# Fitting a nanobody to an OmpA family protein

An isoleucine in a loop of the target, an OmpA family protein from an unclassified Cupriavidus, meets side chains from both CDR2 and CDR3, two binding loops of the starting nanobody.

Target sequence: MGAGIALLCILAYFLYRQHNDNQALVREVEQLSARVLSEQASMDQRMARLLAPEIASGTTSLGKTGDRVFLLFSSDSGFAANSAVIKPQLARQLDQLGTVLDDTDGLVTVIGHADASLGAYNGEAVNLALSQARAMAVGRYLQEKGAAGGRITVLGRGSADPIADNGTETGRALNRRIEIVIDRSRRDAAPATSGGPPTRADTSHRR

Starting nanobody: EVQLVESGGGLVQAGGSLRLSCVASGINSNLDSIAWYRQPPGNERDWVATIRRGMLFYADSVKGRFTVSRDNAKNTLYLQMNSLEPEDTATYYCWDYDRKIWGQGTLVTVSS

In silico complex, binder last:
């Protein structure tokens, strides 16, 4: 049998092996994608159950877009006027959220929002400071309860991002809120520990 | 360029219903953060409702009577207005919070 035929068989075998390996990787990615989507749907359902009274009363709102889950908490229910001290009602909601965040790998962003009712030009500096302080308080609370670990980012937006009219009290009350964004679309969680033994990724529920 | 175009306004009797449409066009024309406003004749614009990330918010004056919904296939936001009262007479506008643009408005007249 000629040496040229043997080399062609070896090459064909190698290409066959590479094709099969690529297909196996595609299937693995598809399966991992399906598991991530299932976990997010379960997280949505768990949050809705845990926060059902507050959602029904309108002091908390839950939404999602793609891989992101959004929670809005009323600042009027969660803080005293001009304060970043967390009231018991908000603390209970954050405790419940913390049980869900332990089950997710997503990046968590806590965003403070204010209304635009303070009037004077310098009122926006107060809005920024208060909204930032409230976001920090919520972020620290979640970290102290062991939620999300180091995956929490905080920021204040002052009155820059209203969802309702600042010209009415109802609209201002809706604008006074803490927003928590849980974003599983971020791809940076893998290399911290996932590049090591890939089987350690089985503990990725921490992310 | 993104544009918002309202439609569906008209004359309706008190107690009646009307459905307004807000159509977005252009690149990145999703309707994630859109509000309905209305301007009664001779008055300032009043906030009516907001959709943000699937969350819905309503002014007290319309809660229970007005409903916002979205058709993603048509890239259209709807305002279903039920139990209309003469006080609901206004020009109704869409507002995009992210892009800071208004639609042209659609007039709703509610007769007694």

Every structure and outcome here is computed, and none has been confirmed by experiment. Numbering runs sequentially along each chain, following no antibody scheme. Each mutant changes the binder and is compared with the parent sequence, the best design so far.

## CDR2 and the target's Ile163

Is arginine 52 to tyrosine predicted to give a better, worse or equivalent binder? Arg52 rests against the target's Ile163 and forms a salt bridge with Asp161, but lies near positively charged Arg177.

Result: Better, and the change is kept. Tyr52 contacts the target's Leu72, Ile163 and Glu179, hydrogen bonding to the glutamate. Added packing and relief from charge repulsion probably outweigh the lost salt bridge.

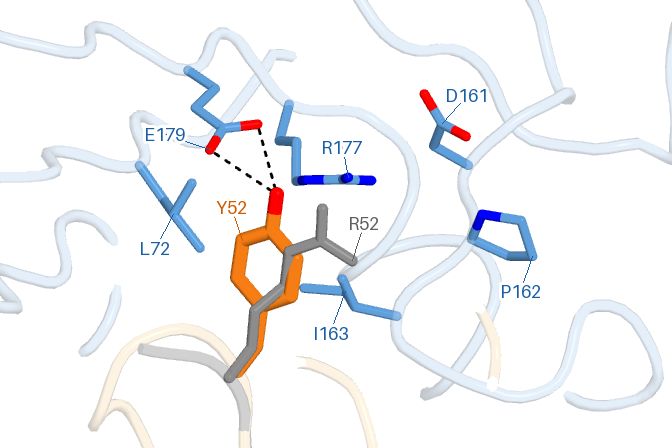
Arginine 52 (gray) to tyrosine (orange), with target Leu72, Asp161, Ile163, Arg177 and Glu179 (blue). The close-ups each come from a single predicted structure, whose polar contacts are dashed; the discussion ignores those that don't recur across predictions.

Weaker or stronger in prediction: the binder with tyrosine 52 to phenylalanine? This removes the hydroxyl that bonds to the target's Glu179.

Result: Weaker, so tyrosine stays. The ring keeps the same neighbors, suggesting that the hydrogen bond itself matters.

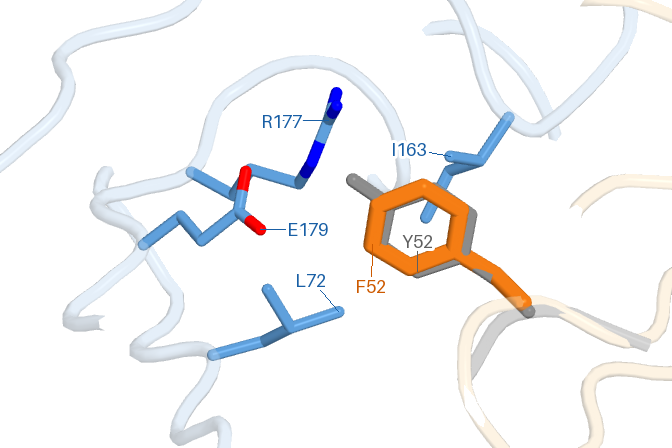
Tyrosine 52 to phenylalanine, with target Leu72, Ile163 and Glu179.

Does phenylalanine 57 to tryptophan improve predicted binding, or is it a liability? Phe57 lies on a largely hydrophobic target patch of Ser61, Leu72, Ile163 and Leu174.

Result: It's a major liability. Tryptophan keeps the hydrophobic contacts but loses Ser61, and its larger ring may fit poorly.

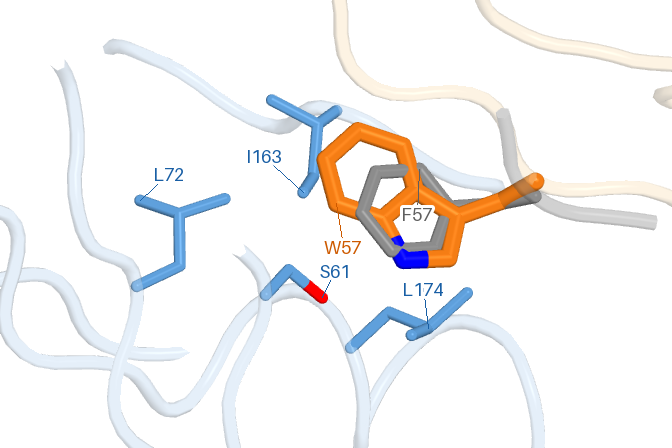
Phenylalanine 57 to tryptophan, with target Ser61, Leu72, Ile163 and Leu174.

Is phenylalanine 57 to methionine tolerated without loss of predicted affinity? A flexible chain replaces the ring on that same patch.

Result: No, much is lost. The binder can no longer be placed reliably, which hints that hydrophobicity alone is insufficient.

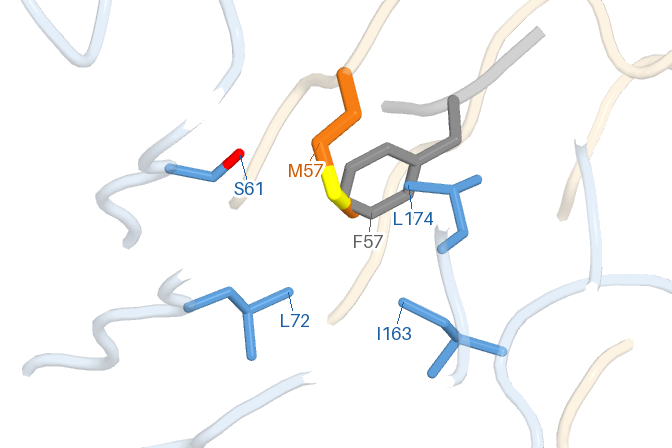
Phenylalanine 57 to methionine, with target Ser61, Leu72, Ile163 and Leu174.

## The edges of CDR1 and CDR3

Should aspartate 32 to alanine be considered a predicted downgrade? In CDR1, Asp32 only grazes the target's Thr65.

Result: No, essentially a lateral move, and it is not kept. The binder shifts, but alanine also just brushes Thr65, consistent with a peripheral role.

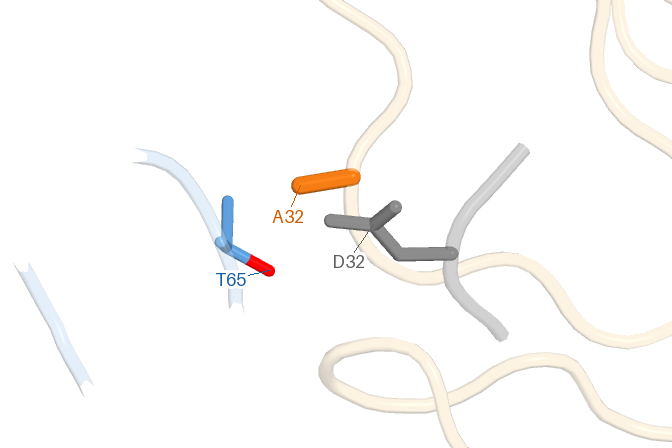
Aspartate 32 to alanine, with target Thr65.

Would the lysine 100 to leucine mutant be expected to bind less well than the parent sequence? In CDR3, Lys100 makes only glancing contact with the target's Ala160.

Result: Yes, far less well. The binder repositions, leaving leucine just within reach of the target's Gly195 and Gly196. Such faint contacts don't explain the loss.

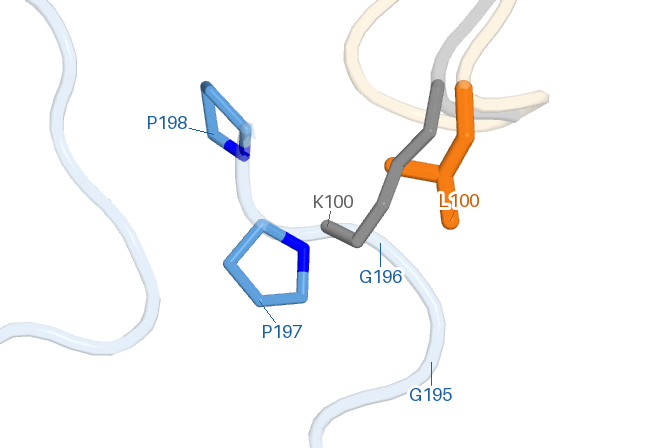
Lysine 100 to leucine, with the old binder overlaid on the new pose near target Gly195 and Gly196.

## CDR2 across the target's strands and loop

Is phenylalanine 57 to valine predicted to be better, worse or equivalent? The parent's ring spans the target's Ser61, Leu72, Ile163 and Leu174.

Result: Far worse. No dependable binding arrangement emerges, perhaps because valine is too short to cover the patch.

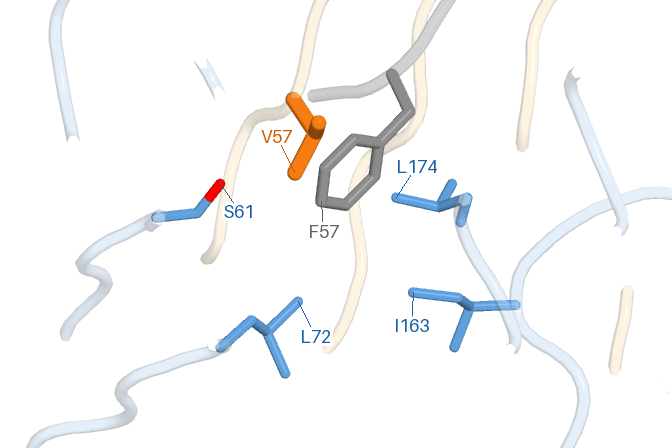
Phenylalanine 57 to valine, with target Ser61, Leu72, Ile163 and Leu174.

Is modelled binding weaker or stronger with methionine 55 to leucine? Met55 lies along the target's strand residues Ser61, Leu62, Gly63 and Leu72.

Result: Much weaker. Leucine keeps those partners, but the binder shifts and its Arg53 loses a backbone hydrogen bond to the target's Lys64. Branching may disturb the close fit, and new salt bridges elsewhere evidently fail to compensate.

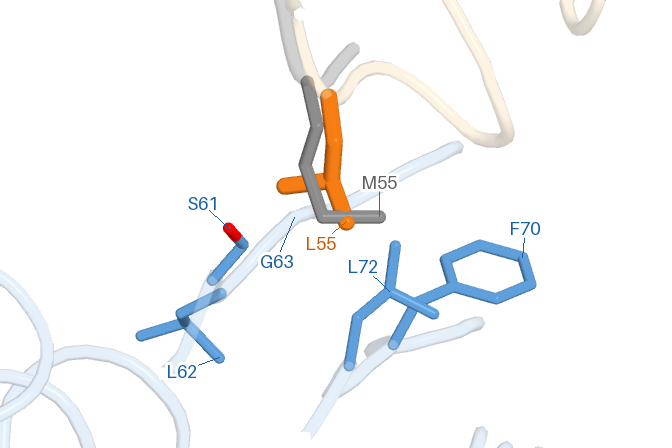
Methionine 55 to leucine, with target Ser61, Leu62, Gly63 and Leu72.

Does threonine 50 to phenylalanine improve computed binding, or is it a liability? Thr50 hydrogen bonds to the target's backbone at Ile163.

Result: It's a liability. The ring presses against Ile163 and the binder moves. That packing seems a poor substitute for the hydrogen bond.

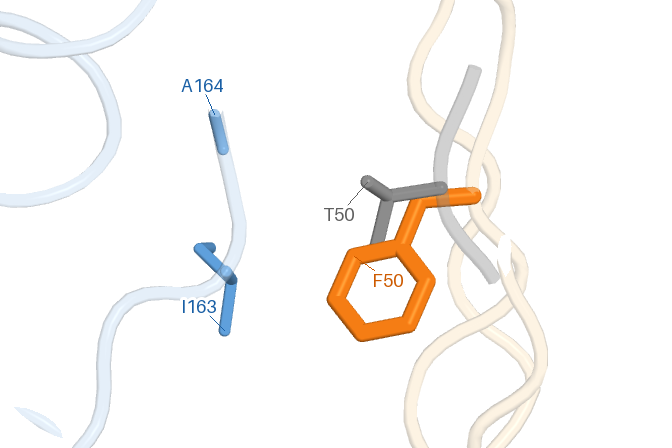
Threonine 50 to phenylalanine, with target Ile163 and Ala164.

Is threonine 50 to tyrosine tolerated without loss of predicted affinity? Threonine bonds to the target's Ile163 from a short side chain, whereas tyrosine carries its hydroxyl much farther out.

Result: No, the loss is large. The binder's placement becomes uncertain, possibly because the bulky ring cannot be accommodated.

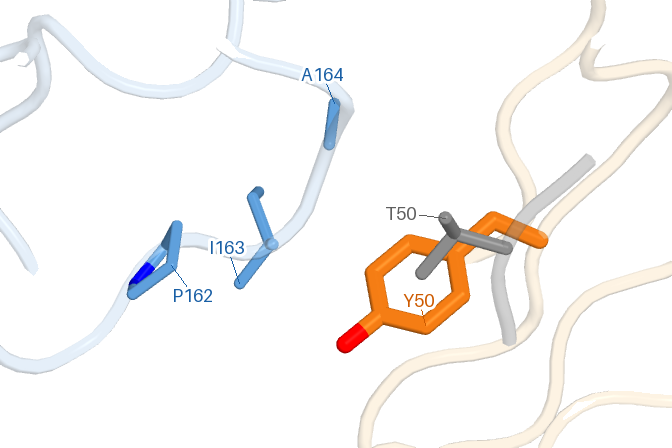
Threonine 50 to tyrosine, with target Pro162, Ile163 and Ala164.

## CDR3 beside the target's loop

Should tyrosine 97 to asparagine count as a predicted downgrade? Tyr97 leans on the target's Pro162 and Ile163.

Result: No, an upgrade, and it joins the parent sequence. The binder shifts and Asn97 hydrogen bonds to the backbone of Pro162. A compact polar group may suit this loop better than a large ring.

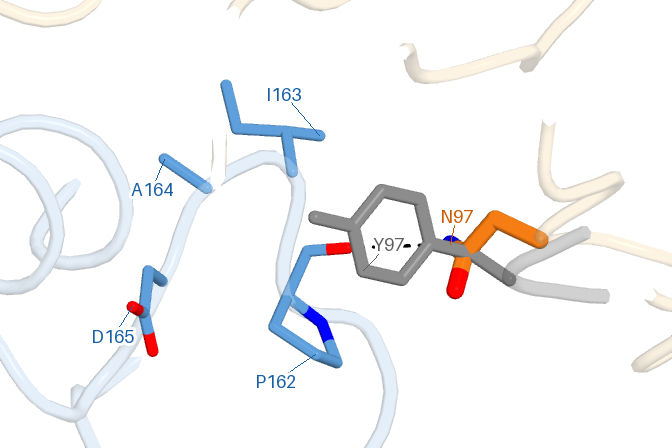
Tyrosine 97 to asparagine, with target Pro162 and Ile163.

## The face formed by CDR2 and CDR1

Would the arginine 53 to histidine mutant be expected to bind less well? Arg53 contacts the target's Phe70 and pairs backbone to backbone with Lys64.

Result: No, better, and the change carries forward. His53 preserves both interactions and adds packing and a hydrogen bond with the target's Thr65, the likely source of the gain.

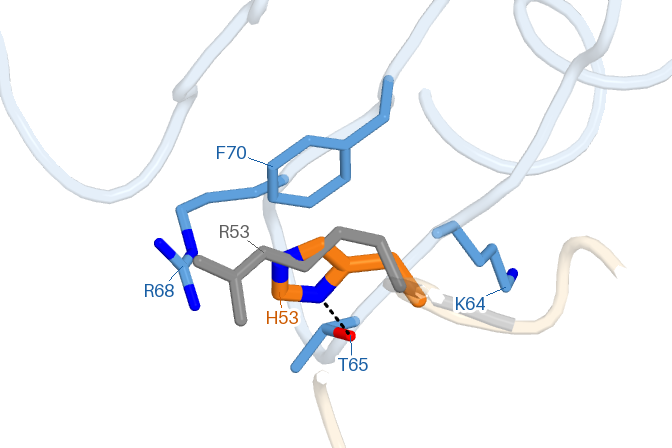
Arginine 53 to histidine, with target Lys64, Thr65 and Phe70.

Is leucine 56 to threonine better, worse or equivalent in prediction? Although in CDR2, Leu56 makes no lasting contact with the target.

Result: Equivalent, and leucine stays. Threonine finds no partner either, which probably explains the indifference.

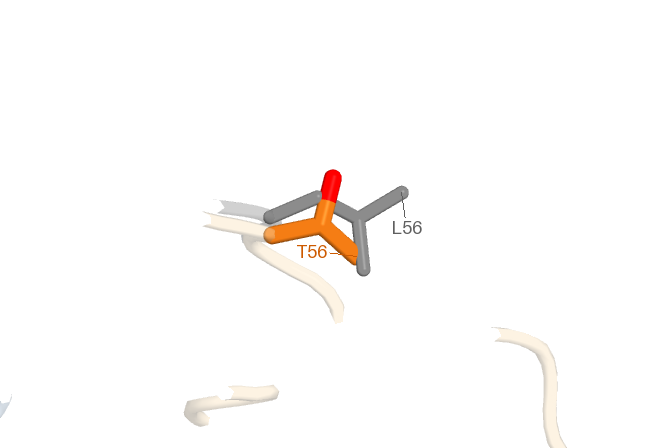
Leucine 56 to threonine, with no target residue near enough to draw.

Weaker or stronger, as modelled: the binder with tyrosine 52 to leucine? Tyr52 touches the target's Leu72 and Ile163 and bonds to Glu179.

Result: Weaker. Leucine only skims Leu72 and Ile163 and misses Glu179, apparently lacking both reach and a polar tip.

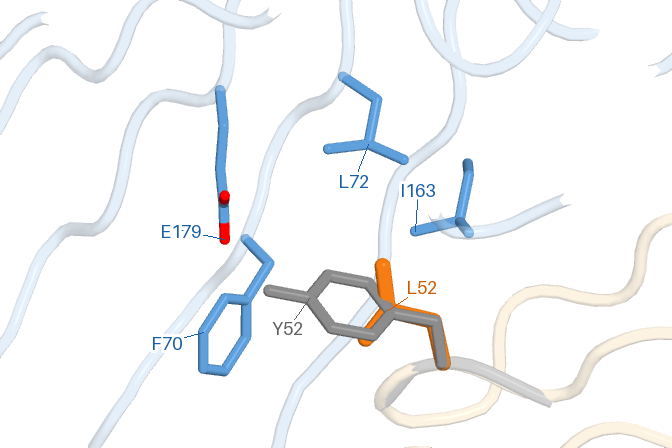
Tyrosine 52 to leucine, with target Leu72, Ile163 and Glu179.

Does tyrosine 52 to serine improve predicted binding, or is it a liability? A hydroxyl remains, without the ring that meets the target's Leu72, Ile163 and Glu179.

Result: It's a severe liability, although the binder's Lys100 gains bonds to the target's Ala160 and Asp161. Serine makes no consistent contact, presumably because it is too short.

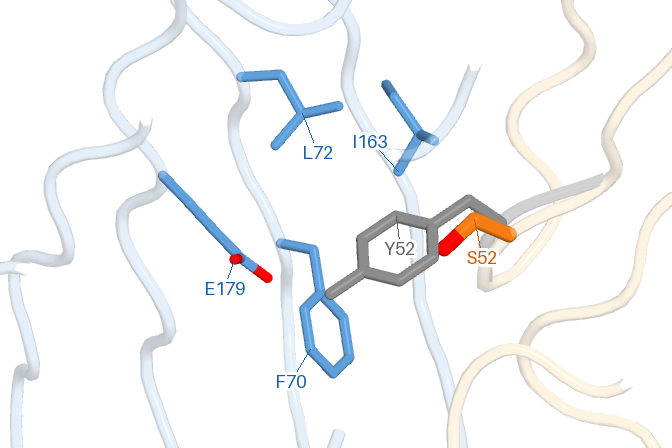
Tyrosine 52 to serine, with target Leu72, Ile163 and Glu179.

Is threonine 50 to valine tolerated without loss of computed affinity? The shape is similar, but a methyl replaces the hydroxyl by the backbone of the target's Ile163.

Result: No, it falls sharply. Valine hardly reaches Ile163, the binder's Phe57 loses that residue, and its Asp60 lets go of the target's Thr170. With size nearly unchanged, the missing hydrogen bond is the likeliest cause.

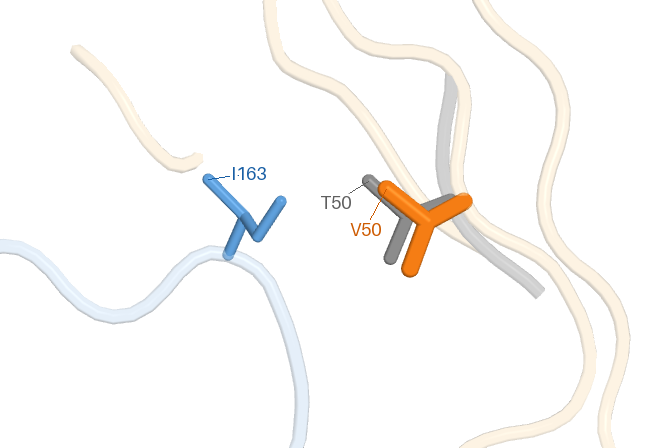
Threonine 50 to valine, with target Ile163.

Is aspartate 32 to asparagine a predicted downgrade? Asp32 now lightly brushes the target's Thr65 and Arg68.

Result: No, a sideways step, so aspartate remains. Asparagine makes the same faint contacts, suggesting that the charge matters little.

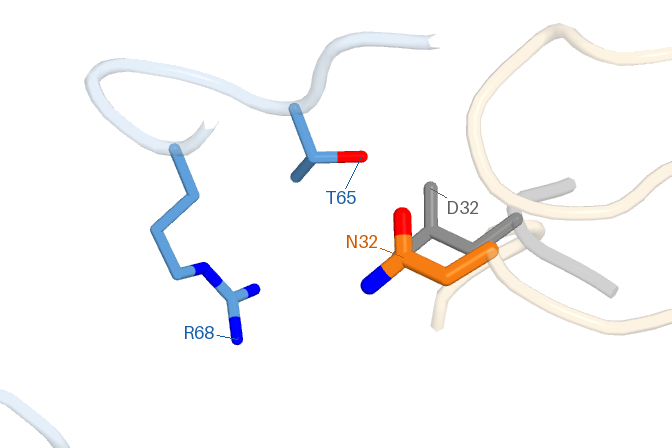
Aspartate 32 to asparagine, with target Thr65 and Arg68.

Would the phenylalanine 57 to threonine mutant be expected to bind less well? Phe57 still bridges the target's Ser61, Leu72, Ile163 and Leu174.

Result: Yes, far less well. Threonine reaches only Leu174, probably leaving too much of the patch uncovered.

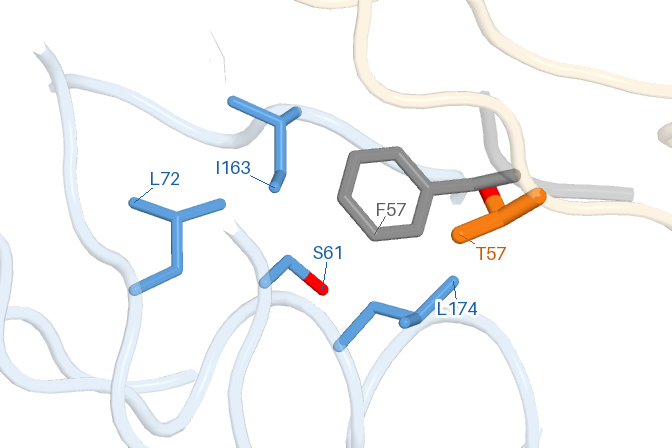
Phenylalanine 57 to threonine, with target Ser61, Leu72, Ile163 and Leu174.

## The whole interface

The best design combines arginine 52 to tyrosine, arginine 53 to histidine and tyrosine 97 to asparagine. Its interface is confidently modelled, and it is predicted to bind far better than the starting nanobody.

Final sequence: EVQLVESGGGLVQAGGSLRLSCVASGINSNLDSIAWYRQPPGNERDWVATIYHGMLFYADSVKGRFTVSRDNAKNTLYLQMNSLEPEDTATYYCWDNDRKIWGQGTLVTVSS

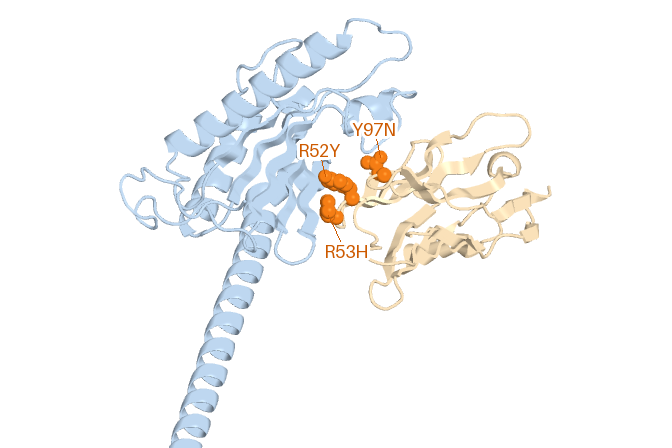
The final complex, with the target pale blue, the binder pale orange and the changed side chains as orange spheres.

The predictions favor a binder anchored through CDR2. Position 50 wants a small side chain with a hydroxyl for the target's Ile163 backbone, and 52 a tyrosine that both packs and bonds to Glu179. Histidine at 53 suits the target's Thr65 and Phe70, unbranched methionine at 55 fits along the strands, and phenylalanine at 57 covers the hydrophobic patch. In the framework, Trp47 rests on the target's Ala164, Asp165 and Leu174, while Asp60 bonds to Thr170.

In CDR3, the predictions prefer asparagine to tyrosine at 97, although it is not among the final design's main contacts, and lysine to leucine at 100. Positions 32 and 56 tolerate the changes tried. The things to avoid are bulk or a missing hydroxyl at 50, shorter or purely nonpolar side chains at 52, leucine at 55, and a larger ring or no ring at 57.